# Binder substitutions against a DUF402 domain-containing protein

Target, a DUF402 domain-containing protein: MRFAPGDVFTEHYWTTTWYAIKEVRAADGGLKGWYCDMTRPAVREEGAVRVDDLELDLWVPAPGRGPALRLDEDEFLASGLPTTDPHAAERARAAPAALEALARRDGDRTAFRALLTY

Starting binder: MSEIIIIIRNPETPITIMIVIDEEDGIITISVSVTVNDRVVDVAEIEITDDGAYITVFDDRDRREPRRERAGEDAGEVIAAMLEALAELLA

Modelled complex:
Amino acid sequence: MRFAPGDVFTEHYWTTTWYAIKEVRAADGGLKGWYCDMTRPAVREEGAVRVDDLELDLWVPAPGRGPALRLDEDEFLASGLPTTDPHAAERARAAPAALEALARRDGDRTAFRALLTY
Amino acid sequence: MSEIIIIIRNPETPITIMIVIDEEDGIITISVSVTVNDRVVDVAEIEITDDGAYITVFDDRDRREPRRERAGEDAGEVIAAMLEALAELLA
């Protein structure tokens, strides 16, 4: 996973899910992949969005560039969330497995990309 | 009520595009705002109804009434075209 100057981020937030997904494209339009943050559901505020990051991340590479990669589990445990908010911790732990399964279903990522179709 | 918020940005530019997709009473409303250095400079609103999609564009340099124009037939078509165009613009 590598970000570079000129990368364009298309960030998707939902008020109903416990994740956010950032599609990353290079300046030439080439898809690099999707950076998935485990979050509390987004809250729209006047002119802004508020998102609480739960310190669990998943990288889903573009088609043909390898399997999904889990990130930052140490930061999640250090946050103390399993003790302070067990429901949020449960939601944050469940979402990466679901996203990985979608990413693995097909090599062109069609099942995963359906999350981003409106 | 559920909402989808999409933010398109290139960190090397001062430009941020915010898109809010909202559904209420069978009407899908899509609002688009373009921000340069934290100042909103353009706004558009798209309503998707059972008889079509309509776009209203707000330009603060133009003091005329906003115009409502037909943009397409299908919510998915309008949204997909818009996201692709905006991402390319920022590349």
């Amino acid at each position: 996973m590598r970000f570079a100057p000129g990368d364009v981020f298309t960030e998707h937030y939902w008020t109903t899910t416990w994740y956010a997904i950032k599609e990353v494209r290079a300046a030439d339009g080439g898809l690099k992949g999707w950076y998935c943050d485990m979050t509390r559901p987004a809250v729209r505020e006047e002119g802004a969005v508020r998102v609480d990051d739960l310190e669990l991340d998943l990288w889903v590479p573009a088609p043909g560039r390898g399997p999904a990669l889990r990130l930052d589990e140490d930061e999640f445990l250090a946050s103390g969330l399993p003790t302070t908010d067990p429901h949020a911790a449960e939601r944050a732990r469940a979402a990466p497995a679901a996203l990985e399964a979608l990413a693995r279903r097909d090599g062109d990522r069609t099942a995963f990309r359906a999350l981003l179709t409106y | 009520m559920s909402e989808i918020i999409i933010i398109i940005r290139n960190p090397e530019t001062p430009i941020t595009i915010m898109i809010v997709i909202d559904e209420e009473d069978g009407i899908i409303t899509i609002s688009v705002s373009v921000t340069v250095n934290d100042r909103v400079v353009d706004v558009a609103e798209i309503e998707i109804t059972d008889d079509g999609a309509y776009i209203t564009v707000f330009d603060d340099r133009d003091r005329r009434e906003p115009r409502r124009e037909r943009a397409g037939e299908d919510a998915g078509e309008v949204i997909a075209a818009m996201l692709e165009a905006l991402a390319e613009l920022l590349a």

All structures and binding effects described here were computed, not measured.

## 1. I4W and I6W

In the binder's first strand, I4 lay against target W14 and Y118, and I6 against target H12 and Y118. Relative to the starting design, the initial reference, this variant lowered predicted affinity. Both tryptophans hydrogen-bonded to target H12, but binder positions 6 and 79 lost target Y118, suggesting that the bulky rings disturbed the packing.

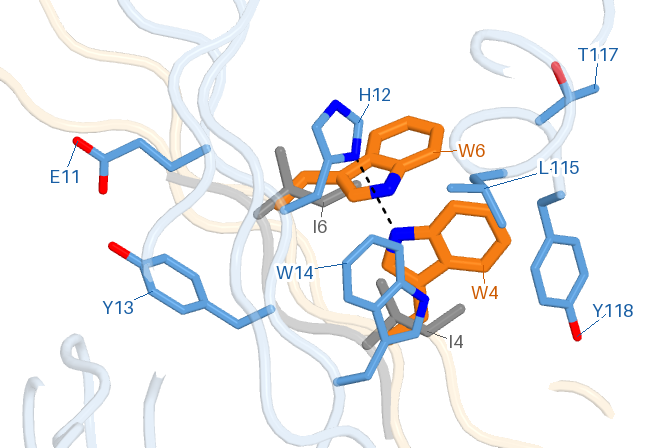
I4W and I6W near target H12, W14 and Y118, with old side chains gray, new ones orange and target residues blue. Here and below, any dashes link polar atoms that lie close in one sampled model; the description keeps to bonds found in a majority of the models.

## 2. E3I, I4V and A91Y

Binder E3 formed a salt bridge with target R44, I4 touched target W14 and Y118, and terminal A91 grazed target V8. With these substitutions, the predicted verdict was essentially no change. The bridge disappeared, V4 kept its partners, and Y91 reached target V8, R25 and G29. Gains may have offset losses.

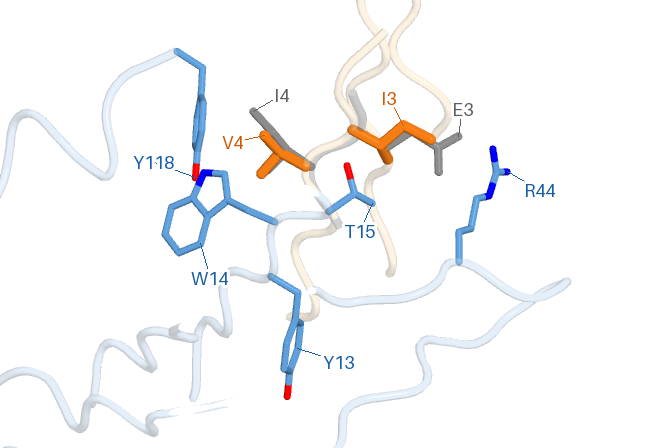
E3I and I4V beside target W14, T15, R44 and Y118.

## 3. I4L and I79V

Binder I4 and the helix residue I79 both rested on target Y118. This form was predicted to grip about as tightly as the reference. L4 added target H12 while the shorter V79 lost steady contact, so modest aliphatic changes seemed tolerable here.

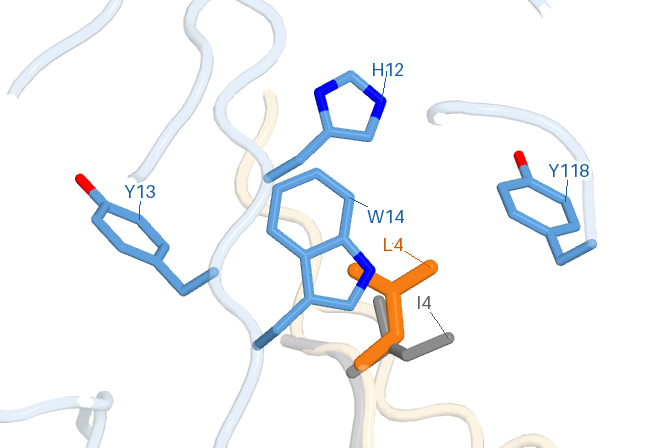
I4L beside target H12, W14 and Y118.

## 4. M1Q, I5W and I21W

Binder M1 brushed target T15, I5 packed against target R44 and V49, and second-strand I21 met target Y118. Against the reference, predicted affinity fell sharply. No reliable bound arrangement emerged. Crowding by either tryptophan was plausible but could not be established.

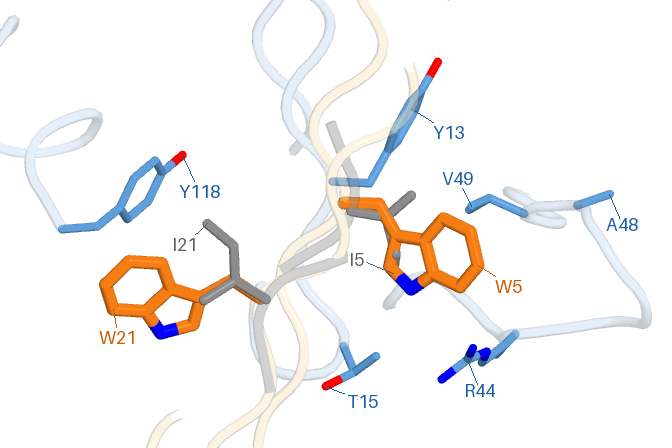
I5W and I21W with target Y13, R44, V49 and Y118.

## 5. R9Y and L90F

Binder R9 paired its backbone with target F9 and made a salt bridge to target E11; L90, in the helix, skimmed target V8. The computed verdict was little change. Y9 kept the pairing, packed on both target residues and hydrogen-bonded to E11, perhaps compensating for the lost charge. F90 remained peripheral.

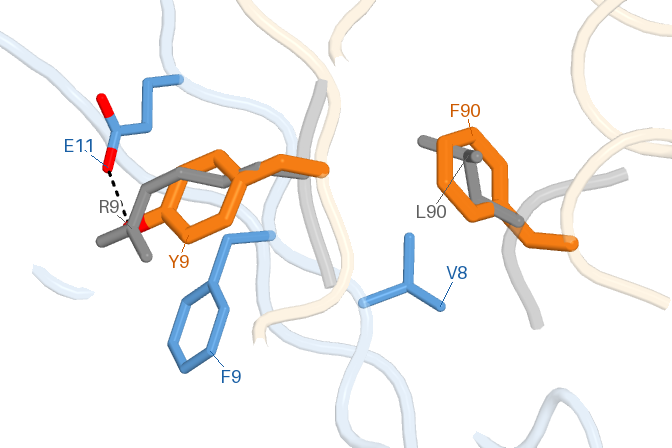
R9Y and L90F near target V8, F9 and E11.

## 6. R9A and I21A

Binder R9 reached target E11, and I21 leaned on target Y118. The double-alanine form was predicted to grip far less tightly. Both side-chain contacts vanished, although the backbone bond to target F9 survived. Strand pairing alone was apparently insufficient, but the cost could not be assigned to either substitution.

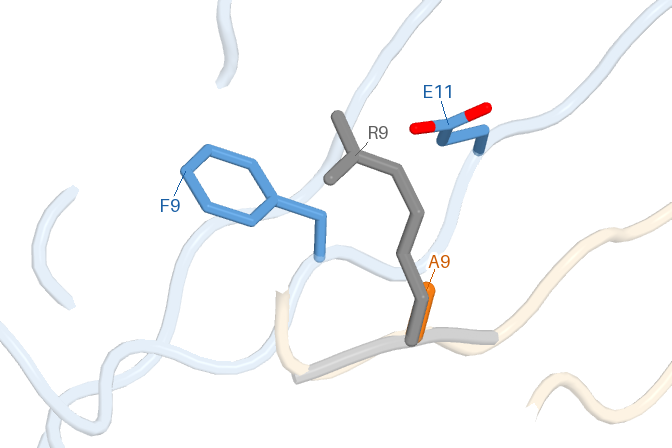
R9A opposite target F9 and E11.

## 7. I5R and N10Q

Binder I5 sat against target R44 and V49, while the loop residue N10 touched target G6. This pair left predicted affinity far below the reference. The model found no convincing placement for the binder. A long, positive side chain may have suited neither the nonpolar V49 nor the positive R44, though N10Q could also have contributed.

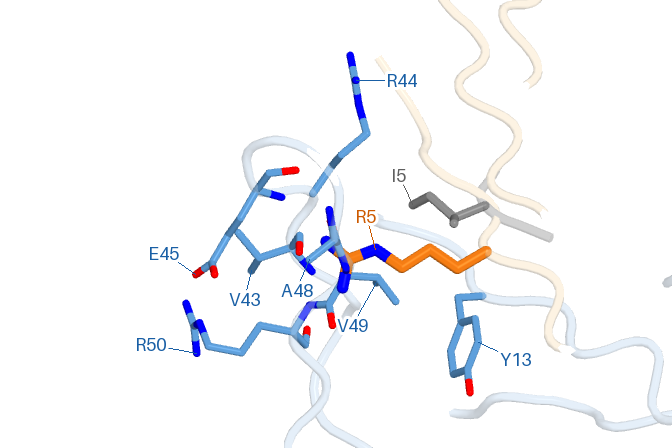
I5R near target R44, E45 and V49, with the variant overlaid on the earlier design's pose.

## 8. E12Y and M18L

Binder E12, in a loop, touched target P5, and second-strand M18 covered target G47 and A48. The expected effect on binding was negligible. Y12 retained P5 and L18 retained only G47, suggesting some latitude at both sites.

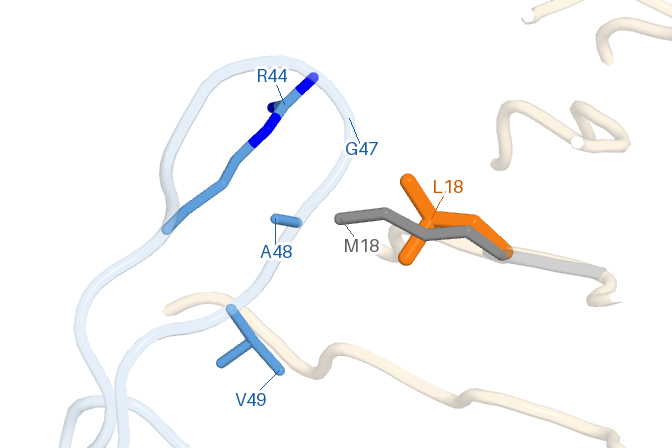
M18L beside target G47 and A48.

## 9. I4L, I6Q and I7N

Binder I4 and I6 packed around target Y118, while I7 paired with target E11 and touched target Y13. This variant was predicted to hold on about as tightly as the reference. Yet none of the new residues made steady target contact, and binder E3 stopped packing on target R44. The contacts did not explain the result, making it weak evidence that polar residues fit here.

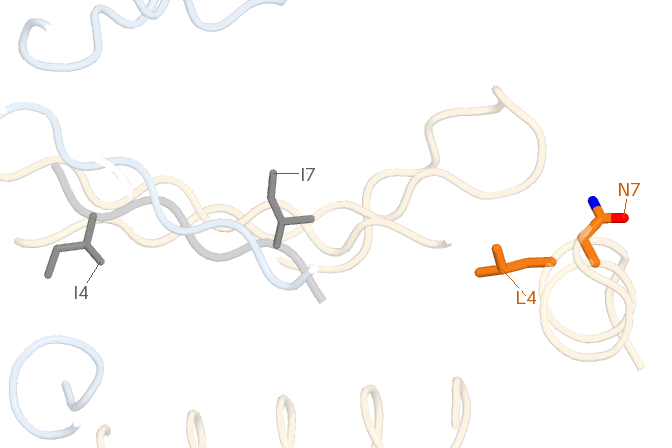
I7N and I4L, with the old binder overlaid on the new pose and no target residue close enough to draw.

## 10. I8T, N10I and P11G

Binder I8 grazed target V8 through T10, while the loop residues N10 and P11 touched target G6 and F9, respectively. Predicted affinity dropped below the reference. T8 hydrogen-bonded to target T10, but the loop lost its contacts, and binder R9 abandoned its bonds to target F9 and E11 for target G6 and D7. Replacing rigid proline with glycine may have loosened this end of the strand.

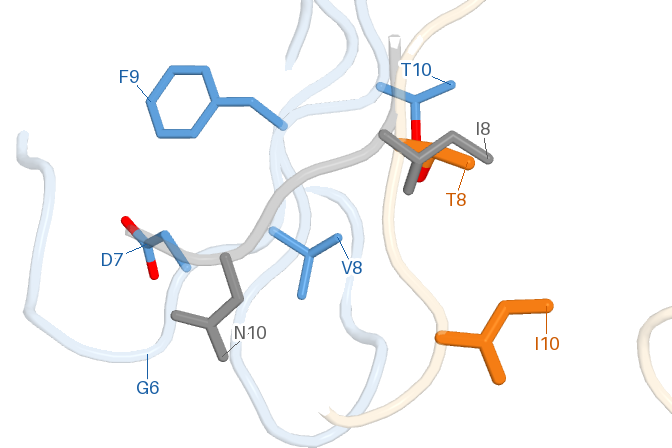
I8T and N10I alongside target G6 through T10.

## 11. I5V, E12D and M18L

Binder I5 touched target R44 and V49, E12 touched target P5, and M18 touched target G47 and A48. The modelled verdict was no appreciable change. V5 kept V49, L18 kept G47, and D12 added a hydrogen bond to the backbone of target G6. These conservative substitutions apparently preserved enough packing.

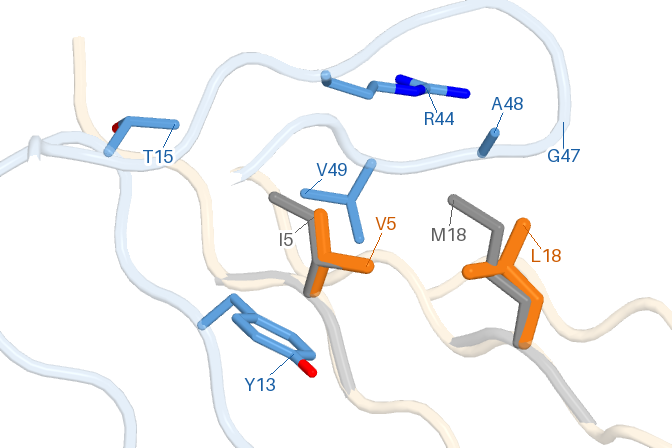
I5V and M18L near target R44, G47, A48 and V49.

## 12. E3N and I4V

Binder E3 bonded to target T15 and R44, and I4 packed on target W14 and Y118. This form was predicted to grip more tightly and became the reference. N3 kept only the backbone pairing with T15, while V4 held both partners. Because I4V had also appeared in the neutral variant 2, asparagine was a tempting explanation, but neither substitution was isolated, and the contacts did not account for the gain.

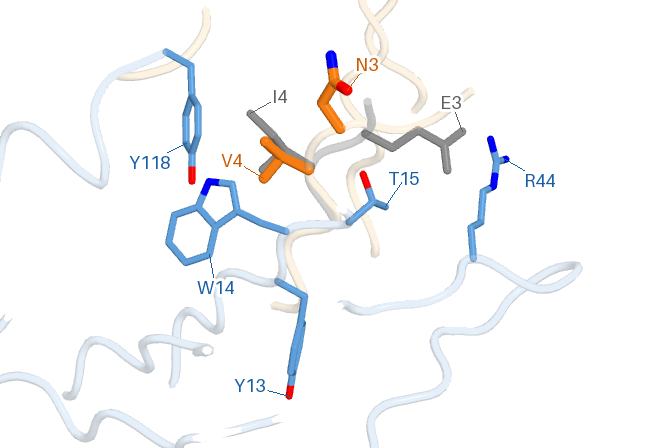
E3N and I4V beside target W14, T15, R44 and Y118.

## 13. V20L, R61D and A87R

Binder V20, in the second strand, touched target R44; the loop residue R61 had no steady partner; and A87, in the helix, skimmed target V8 and T10. Together, the substitutions raised predicted affinity and were carried forward as the new reference. L20 stayed on R44, which binder I5 no longer touched, and D61 made no lasting contact. R87 packed against target V8 and R25. That added surface may have outweighed the like-charge repulsion from R25, although the credit belonged to the whole set.

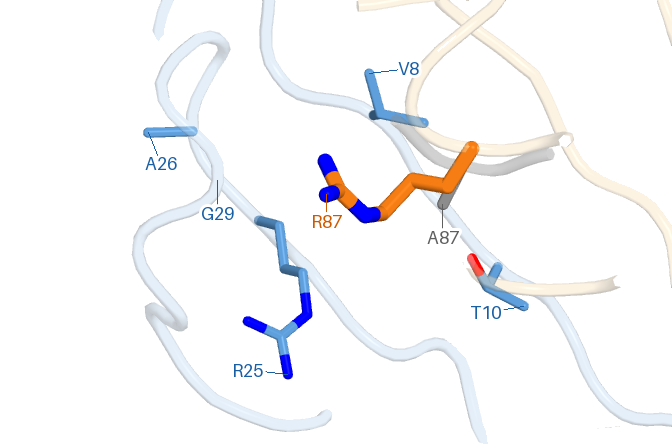
A87R near target V8, T10 and R25.

## 14. T29I, E45R and P66G

Binder T29 and E45, in the third and fourth strands, and P66, in a loop, had no steady target contacts. The predicted verdict was much the same binding. Their replacements also stayed off the interface, which probably explained the indifference.

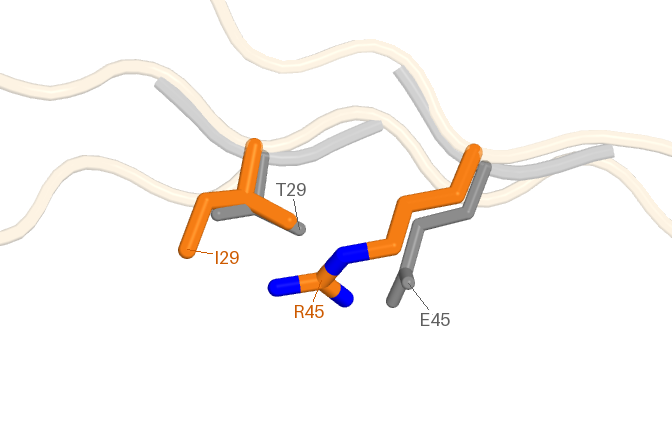
T29I and E45R, with no target residue close enough to draw.

## 15. I7K, I21L and D22Q

Binder I7 packed on target Y13 and V49, I21 met target Y118, and D22 formed a salt bridge with target R44. This form was expected to grip less tightly. L21 kept its partner, but K7 traded V49 for target E11, Q22 made only a hydrogen bond to R44, and binder M18 left target G47. Lost nonpolar packing or lost charge pairing could have been responsible.

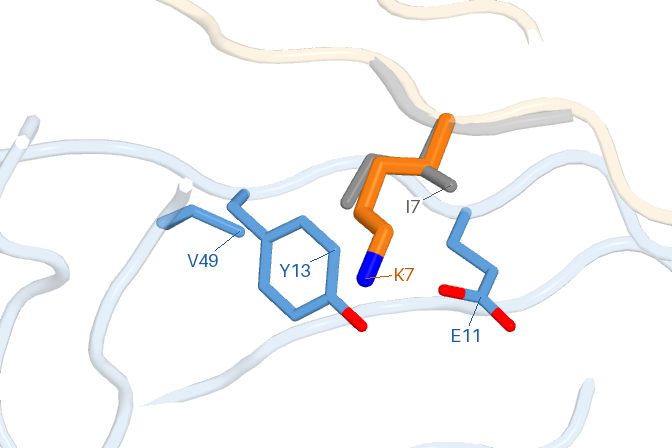
I7K beside target E11, Y13 and V49.

## 16. N3Q, I6K and R9N

Binder N3 paired with target T15, I6 packed on target H12 and Y118, and R9 bridged to target E11. Compared with the reference, computed affinity declined. Q3 kept its pairing, and K6 hydrogen-bonded to target H12 and L116 but left Y118. N9 no longer reached E11. The new polar bonds apparently could not repay those losses.

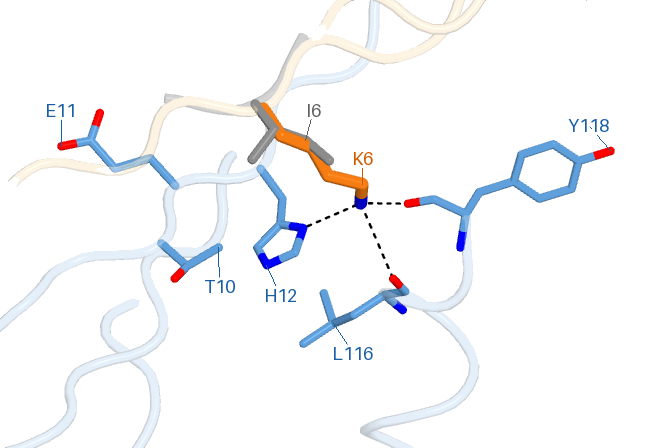
I6K near target H12, L116 and Y118.

## 17. V4K, I5Y and G76M

Binder V4 touched target Y118, I5 touched target V49, and G76, in the helix, barely reached Y118. The predicted verdict was impaired binding. K4 shifted to target H12, W14 and L116, Y5 spread onto target T15, A42 and R44, and M76 found no steady partner. Meanwhile, binder I6 and M18 lost their packing, suggesting that the larger residues displaced their neighbors.

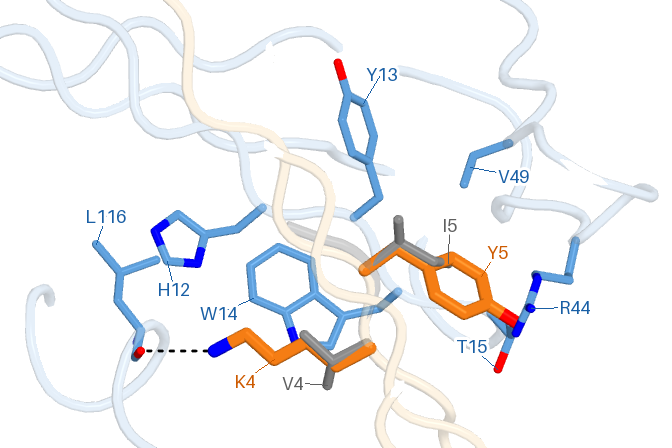
I5Y and V4K near target H12, W14, R44, V49 and L116.

## What the predictions favor

Variant 13 was the best overall. It carried E3N, I4V, V20L, R61D and A87R, had a confidently modelled interface, and was predicted to bind far better than the starting design.

Final binder: MSNVIIIIRNPETPITIMILIDEEDGIITISVSVTVNDRVVDVAEIEITDDGAYITVFDDDDRREPRRERAGEDAGEVIAAMLEALRELLA

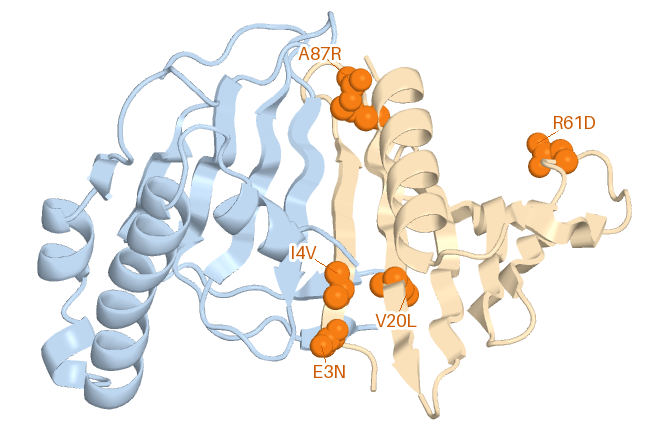
The final complex, with the target pale blue, the binder pale orange and side chains differing from the start as orange spheres.

The predictions favored a binder strand whose positions 3, 5, 7 and 9 paired backbones with target T15, Y13, E11 and F9. Moderately sized aliphatic side chains suited both faces: binder 4, 6, 21 and 79 around target Y118, and binder 5 and 7 against target V49. Position 9 favored a side chain able to bond to target E11, either arginine or tyrosine. The best design also had asparagine at 3, proline at 11, leucine at 20 and aspartate at 22 against target R44, and arginine at 87 over target V8.

The predictions argued against large aromatics or positive charges at binder positions 4 through 6, lysine at 7, shortening 9 and 21 together, and remodelling the loop after the first strand. Since substitutions always came in groups, these preferences remained inferences.